# Mutations in a minibinder against a bacterial Fido domain-containing protein

The target was a bacterial Fido domain-containing protein.

Target sequence: MTWDWIQPSVVYAIHDKQLAEHGGAAGIKDRNLIESALARPQQRATYGNPPPDAADLAAAYAFGIVRNHGFNDGNKRIAWILARLFLALNKCTLQFDQSEAYTTMMSLSAGNLGEQEFAEWLRQRIV

Starting binder sequence: VNYSWPFETDEMDAEFFRLLDRAAAEARRQEAKGVPAHVALIAALARAFREQRKFVRRERRRRQ

Backbone model:
């Protein structure tokens, strides 16, 4: 029940790199929305019933970032990176089809796929 | 074009996430030695970002 969490400073470092490589609107729209999104997985681990697994927590990261929309640009891209980073930090290996991952993330961002549905999609692809 | 996805080619995406996996493993080793986890991860990611930048620049030149 001990998880390796992604600290906010790590998220900001990743976002800065993504802007430097790909362009886009600079900066943070609302820091509180980002911090709130990053607290969600830890709250799920503390209070969740049943207790969450790695897929649940990775999905909570991604969903929180795309729903809260705390960056001016790149929220979908950061959400996917954080889900992947969380799984890697916690020794989970993900295998997936790249075009399916893209479509799934588009659906999550558009509100056509729920957080729990996304968690199940990840869970089925953890090897 | 899916430039909203992390990277512009499958090779660049695979390389980034390979470097990310290495950074996570390195950060765990440094944490075991007493380095605070976020410090260790930021340092490991800084190295990964430099390597990814070099890889992306080489790929873009090769494609020209």
């Amino acid at each position: 029940m001990t998880w390796d969490w992604i600290q906010p400073s790590v998220v900001y470092a990743i976002h800065d790199k993504q802007l430097a490589e790909h362009g886009g609107a600079a900066g943070i729209k609302d820091r509180n929305l980002i911090e709130s999104a990053l607290a969600r997985p830890q709250q799920r681990a503390t209070y969740g019933n049943p207790p969450p697994d790695a897929a649940d927590l990775a999905a909570a990261y991604a969903f929180g970032i795309v729903r809260n929309h705390g960056f001016n640009d790149g929220n979908k891209r950061i959400a996917w990176i954080l889900a992947r980073l969380f799984l890697a930090l916690n020794k989970c290996t993900l295998q997936f089809d790249q075009s399916e991952a893209y479509t799934t993330m588009m659906s999550l961002s558009a509100g056509n796929l729920g957080e729990q549905e996304f968690a199940e999609w990840l869970r089925q692809r953890i090897v | 074009v899916n430039y909203s996805w992390p990277f512009e080619t499958d090779e660049m995406d695979a390389e980034f996430f390979r470097l990310l996996d290495r950074a996570a493993a390195e950060a765990r080793r440094q944490e075991a030695k007493g380095v605070p986890a976020h410090v260790a991860l930021i340092a490991a990611l800084a190295r990964a970002f430099r390597e990814q930048r070099k890889f992306v620049r080489r790929e873009r030149r090769r494609r020209q």

All structures and outcomes here came from computed predictions of the interface, with no affinity measured.

## F49D

Phe49, on the binder's second helix, lay against Ile14 and Lys17 of the target. Changing it to aspartate was predicted to be neutral, so the starting design remained the running best. Asp49 kept the contact with Lys17 and lost the one with Ile14. Either the ring had contributed little, or a negative charge near the lysine made up for its removal.

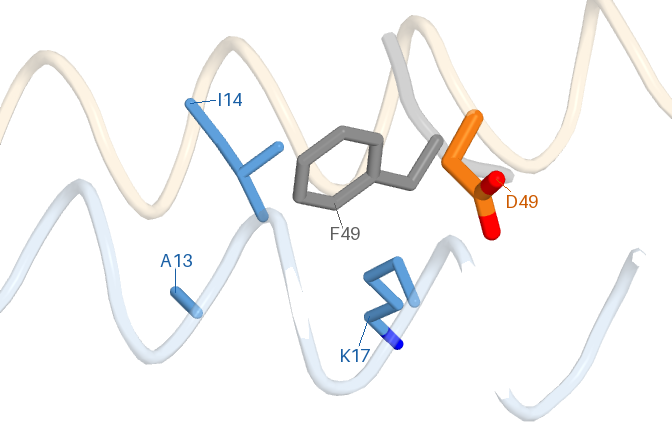
F49D beside target Ala13, Ile14 and Lys17, with the old side chain in gray, the new one in orange and target residues in blue. Dashes in these pictures mark polar contacts in a single prediction; the text goes by what most predictions agree on, which may be fewer bonds.

## F49Y

The same phenylalanine, resting on target Ile14 and Lys17, was next changed to tyrosine. This variant was a far better predicted binder and became the running best. Tyr49 gave up Ile14, stayed on Lys17, and both packed against and hydrogen-bonded to target Gln18. Elsewhere, binder Phe7 gained a contact with target Glu21. Tyrosine probably suited this polar stretch of helix because it kept a ring for packing and placed a hydrogen-bonding group farther out than aspartate could.

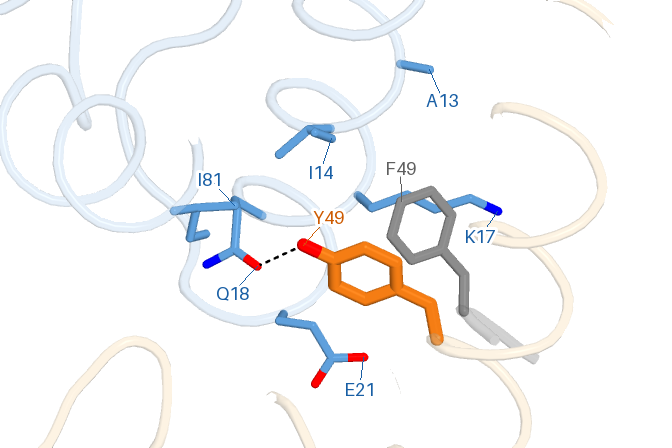
F49Y with target Ile14, Lys17, Gln18 and Glu21.

## D21I

Asp21, on the binder's first helix, only grazed target Ala88. Isoleucine there was predicted to be strongly deleterious and was not kept. The variant could not be placed reliably on the target, and so slight an original contact did not explain why.

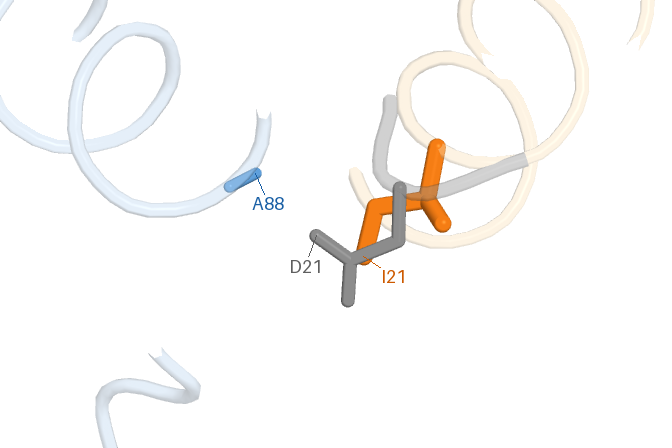
D21I next to target Ala88.

## L20E

Binder Leu20, which met target Leu85 from the first helix, was replaced with glutamate. The result was a much poorer predicted binder, and the leucine stayed. No convincing arrangement of the complex emerged. The likely cause was the cost of taking a carboxylate out of water and pressing it against a leucine, which offers neither a countercharge nor a side-chain hydrogen bond.

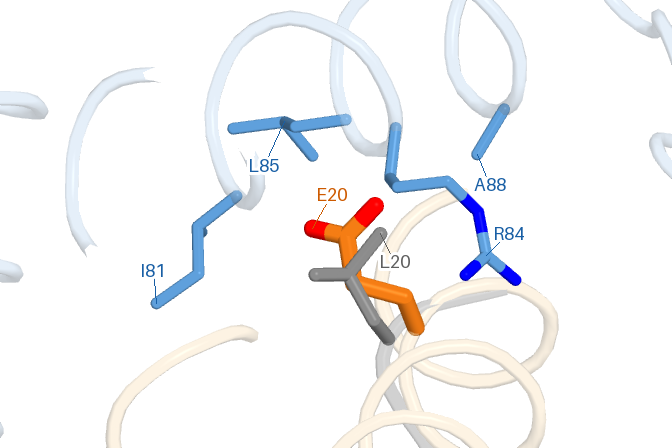
L20E, overlaid on the earlier design's pose, with target Ile81, Arg84, Leu85 and Ala88.

## F17L

In the running best, Phe17 on the first helix touched Trp80, Ile81 and Arg84 along one target helix. Its mutation to leucine was predicted to be highly deleterious and was dropped. The binder's position became uncertain, suggesting that hydrophobicity alone was insufficient here. A broad, flat ring may have spanned these side chains in a way that the smaller, branched leucine could not.

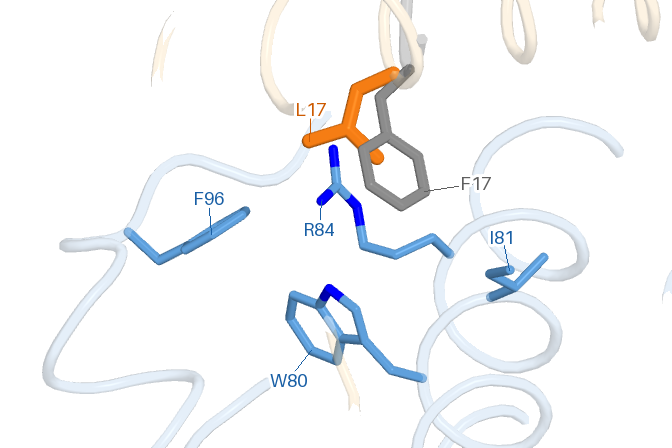
F17L, superimposed on the earlier design's pose, with target Trp80, Ile81 and Arg84.

## H38S

His38, early in the binder's second helix, leaned on Gln7 in a target loop. Substituting serine gave a poorer predicted binder, leaving the running best unchanged. Ser38 still touched Gln7, but contacts shifted farther away. Binder Tyr49 lost its packing against target Gln18, and target Glu21 exchanged its contact with binder Phe7 for one with binder Arg53. The bulk of histidine may have helped set the angle of the helix against the target.

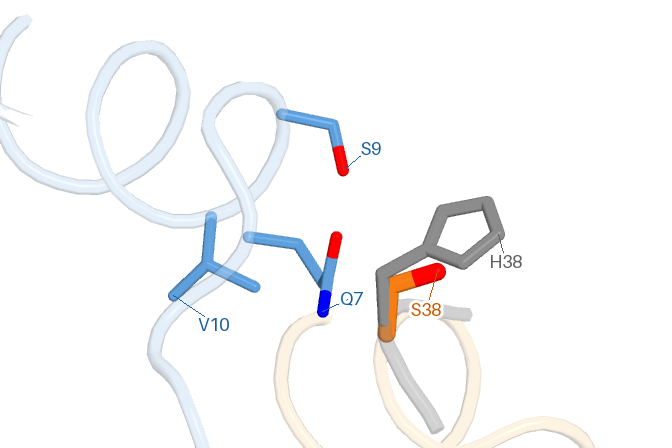
H38S near target Gln7, Ser9 and Val10.

## P6L

Pro6, in the binder's N-terminal loop, rested against target Arg77 and made a backbone hydrogen bond to target His22. Leucine in its place was predicted to be beneficial, and P6L joined F49Y in the running best. Leu6 preserved the hydrogen bond while its packing moved to target Ile81. Nearby, binder Tyr3 gained contacts with target Gln98 and Ser99, including a backbone hydrogen bond to Gln98. Leucine probably reached hydrophobic surface that proline could not, and releasing the proline's backbone constraint may have let the loop settle more closely.

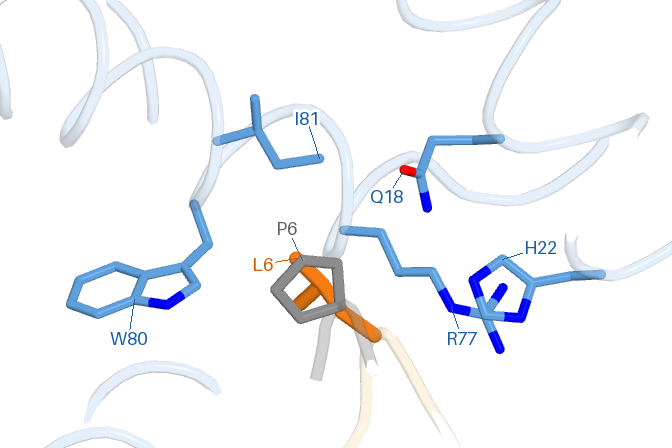
P6L among target His22, Arg77, Trp80 and Ile81.

## Y3I

Binder Tyr3 now lay across target Gln98, Ser99 and Tyr102, with its backbone bonded to Gln98. An isoleucine at this loop position was predicted to be neutral and was not carried forward. Ile3 held on to Ser99 and Tyr102 but lost both interactions with Gln98. Those interactions therefore seemed dispensable, which argued against their being the main benefit of P6L.

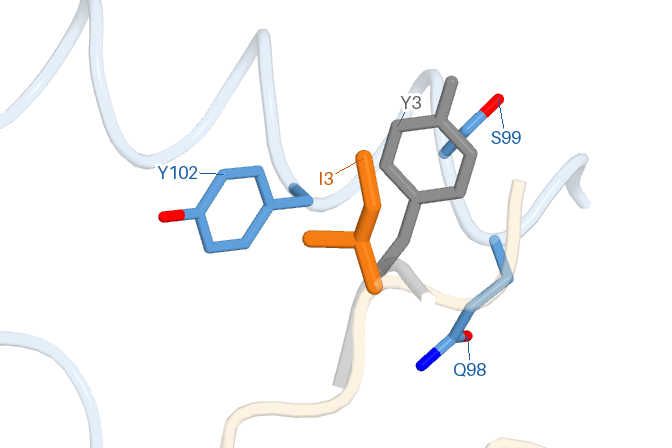
Y3I with target Gln98, Ser99 and Tyr102.

## F16Y

Phe16, on the binder's first helix, contacted target Ile81. The tyrosine variant was about as good a predicted binder as the running best, which retained phenylalanine. Tyr16 met the same isoleucine, while binder Ile42 lost a contact with target Ala13. The ring apparently did the same job in both residues, and the added hydroxyl, unlike that of binder Tyr49, brought no hydrogen bond to the target.

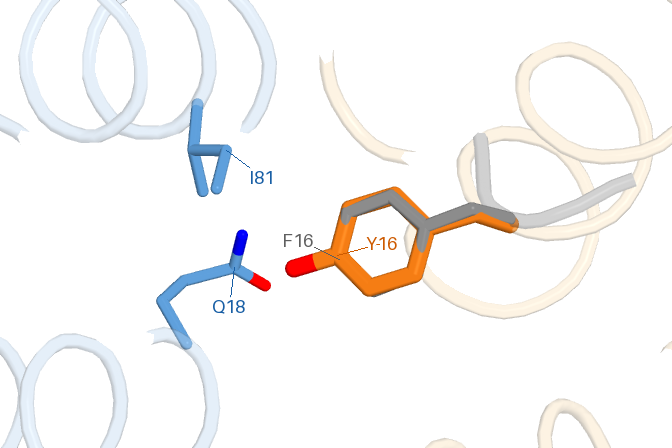
F16Y beside target Gln18 and Ile81.

## A24K

Ala24 faced target Ala88 and Leu89 from the binder's first helix. Introducing lysine was predicted to be severely deleterious, so alanine was retained. The variant had no well-defined binding mode. When a lone methyl group touches two residues, the helices are usually close together, and there was probably little room for a long, charged side chain against this nonpolar surface.

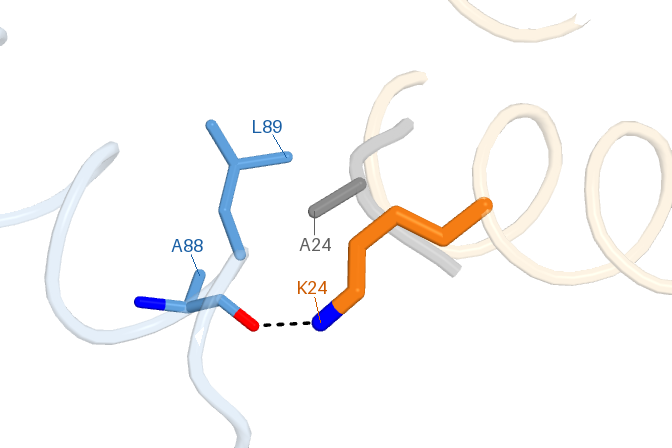
A24K facing target Ala88 and Leu89.

## F16T

This variant put threonine in place of binder Phe16, whose ring lay on target Ile81. It was a far poorer predicted binder and was set aside. The complex could no longer be modelled with confidence. Taken with the tolerance for tyrosine, this suggested a need for a large, perhaps aromatic, side chain. Threonine may have been too short to cover Ile81, and its beta branch is also unfavorable in a helix.

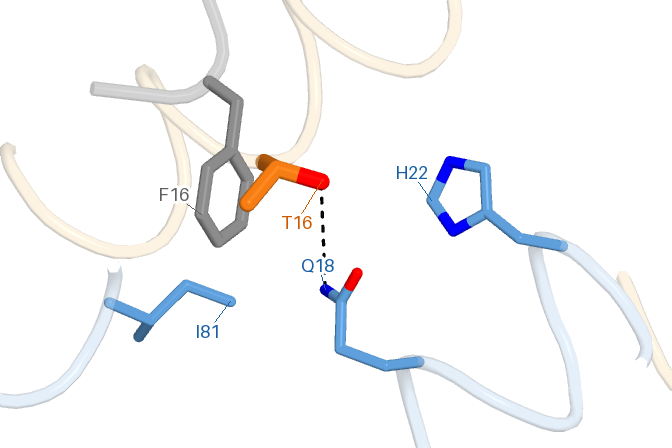
F16T with target Gln18, His22 and Ile81.

## L41A

From the binder's second helix, Leu41 bridged two target helices, touching Val10 on one and Leu85 and Leu89 on the other. Trimming it to alanine was predicted to be very deleterious, and the running best stood. No dependable placement was found for the variant. A methyl group probably left this hydrophobic junction underfilled.

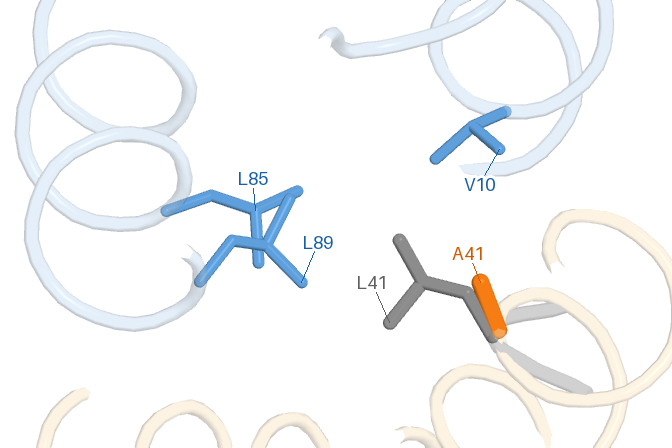
L41A, laid over the earlier design's pose, with target Val10, Leu85 and Leu89.

## F7H

Phe7, in the binder's N-terminal loop, lay alongside target Glu21. Histidine there made a much poorer predicted binder and was not adopted. The docking became unreliable, an effect that the glutamate contact alone did not account for. The more hydrophobic phenyl ring may have helped hold the loop in shape.

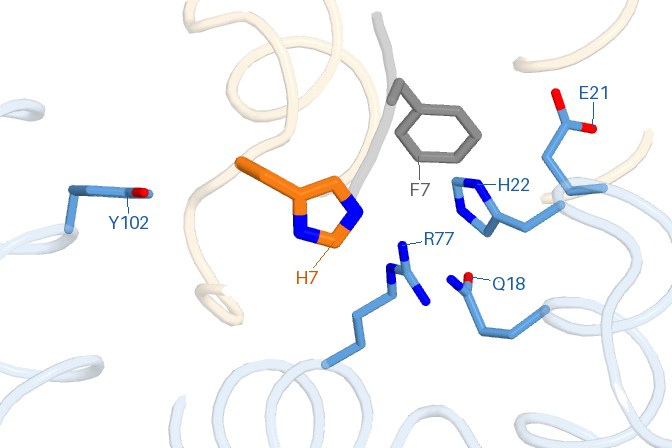
F7H, aligned to the earlier design's pose, with target Gln18, Glu21, His22 and Arg77.

## R28E

Arg28, late in the binder's first helix, hydrogen-bonded to the backbone of target Ala88 and Leu89 and lay against target Lys91 despite their shared positive charge. Reversing its charge with glutamate was predicted to be strongly deleterious, and arginine stayed. Glu28 did form a salt bridge with Lys91. Binder Leu20 also gained a contact with target Arg84, and binder Glu31 no longer sat near the like-charged target Asp4. The backbone hydrogen bonds were gone, however, and probably outweighed these gains: arginine can donate to carbonyls exposed at the end of a helix, whereas a carboxylate cannot.

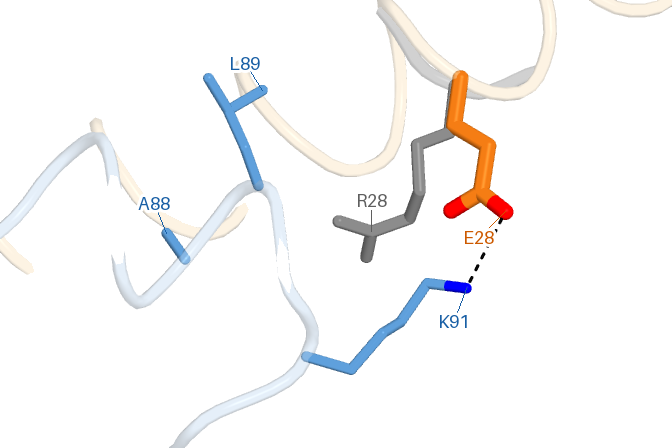
R28E near target Ala88, Leu89 and Lys91.

## R28W

Binder Arg28, with its bonds to the target backbone at Ala88 and Leu89 and its contact with target Lys91, was then replaced by tryptophan. This too was a far poorer predicted binder and was discarded. Trp28 packed against Leu89 and Lys91 without any charge repulsion, but made neither hydrogen bond. Two very different replacements had thus removed the same bonds and fared alike, pointing to those bonds as the arginine's main contribution.

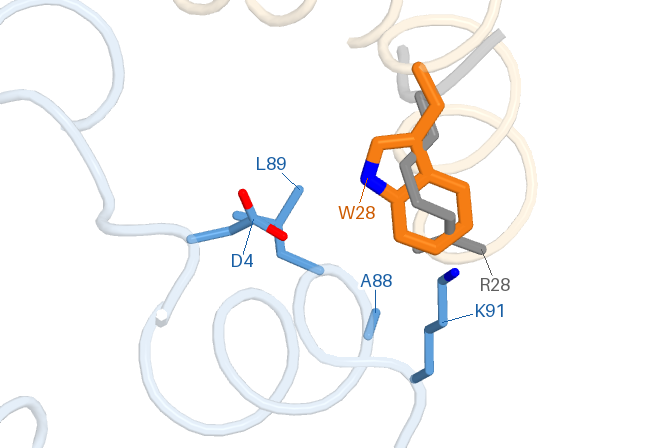
R28W with target Asp4, Ala88, Leu89 and Lys91.

## L41F

Binder Leu41, nestled among target Val10, Leu85 and Leu89, was enlarged to phenylalanine. The mutation was predicted to be severely deleterious and went no further. As with alanine, the binder found no clear seat on the target. The site seemed to select for size and shape, with alanine too small and a rigid ring too bulky.

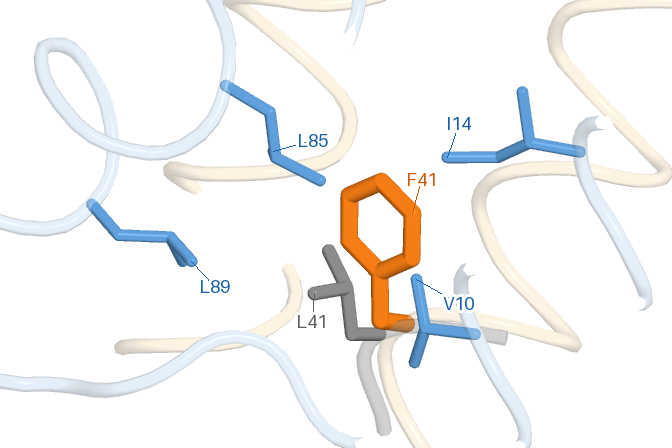
L41F among target Val10, Ile14, Leu85 and Leu89.

## W5I

Trp5, in the binder's N-terminal loop, touched target Arg77, Trp80, Tyr102 and Met105 and made a backbone hydrogen bond to Arg77. Exchanging it for isoleucine was predicted to be beneficial, and this variant became the running best. Ile5 lost both interactions with Arg77, kept the other partners and added target Ala101. Its neighbors gained as well, with binder Leu6 reaching target Trp80 and binder Phe7 reaching target His22. The compact side chain probably fitted this largely hydrophobic patch more snugly and let the loop draw closer.

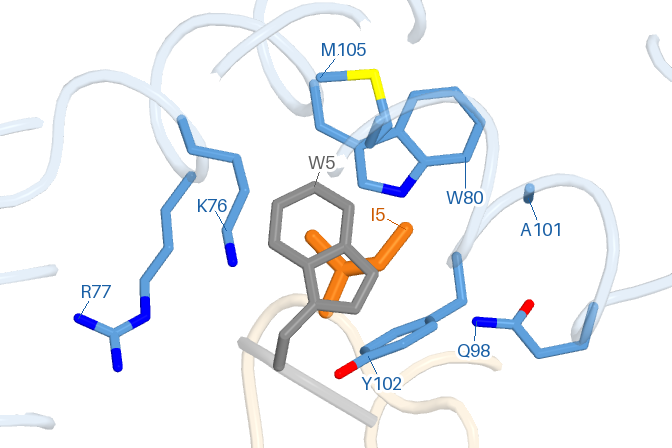
W5I with target Arg77, Trp80, Ala101, Tyr102 and Met105.

## D10Q

Asp10, near the start of the binder's first helix, made only glancing contact with target Gln98. Glutamine was predicted to be neutral here, so the running best kept aspartate. The longer Gln10 did pack against Gln98, but contact between two flexible polar side chains, with no hydrogen bond, presumably added little.

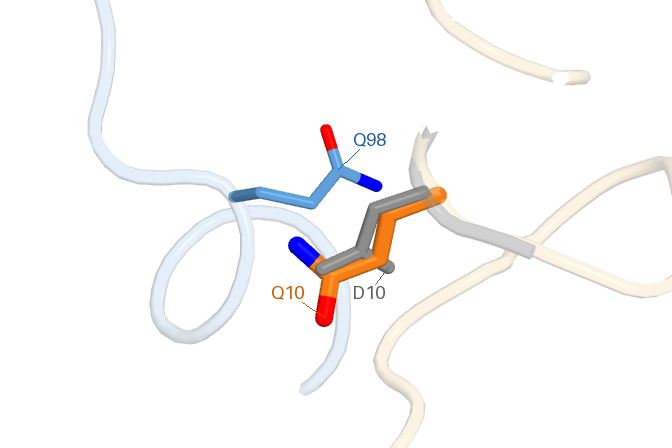
D10Q next to target Gln98.

## W5I/P6L/F49Y

The best design overall carried W5I/P6L/F49Y and was a far better predicted binder than the starting design, with a confidently modelled interface.

Final binder sequence: VNYSILFETDEMDAEFFRLLDRAAAEARRQEAKGVPAHVALIAALARAYREQRKFVRRERRRRQ

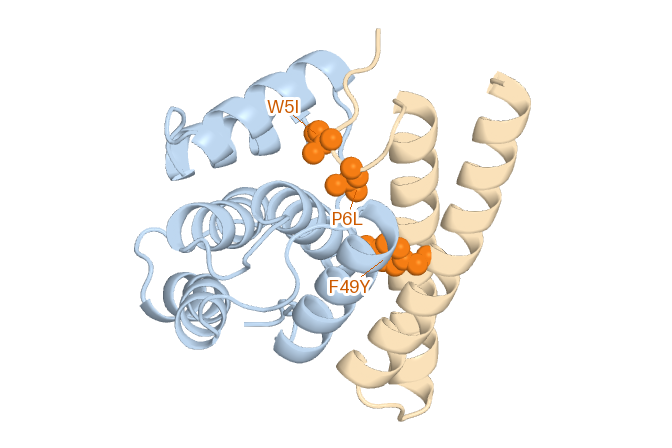
The whole final complex, with the target in pale blue, the binder in pale orange and the W5I/P6L/F49Y side chains as orange spheres.

## What the predictions favored for this target

The predictions favored a closely fitted hydrophobic face against the target helix bearing Trp80, Ile81, Leu85, Ala88 and Leu89. On the binder, that meant aromatic rings at 16 and 17, leucine at 20, a small residue at 24, and leucine at 41, which also reached target Val10. In the binder's loop, they favored aliphatic side chains at 5 and 6, against target Trp80, Ile81, Tyr102 and Met105, and phenylalanine at 7.

Around this core, the preferred binder residues were Tyr49, hydrogen-bonded to target Gln18, and Arg28, bonded to the target backbone at Ala88 and Leu89. Binder His38 and Asp21 were also worth keeping, for less clear reasons, while positions 3 and 10 each tolerated the one substitution tried.

The changes to avoid were charge at binder positions 20 and 24, smaller side chains at 16 and 17, a polar ring at 7, resizing in either direction at 41, and giving up the hydrogen bonds at 28 for a salt bridge or extra packing.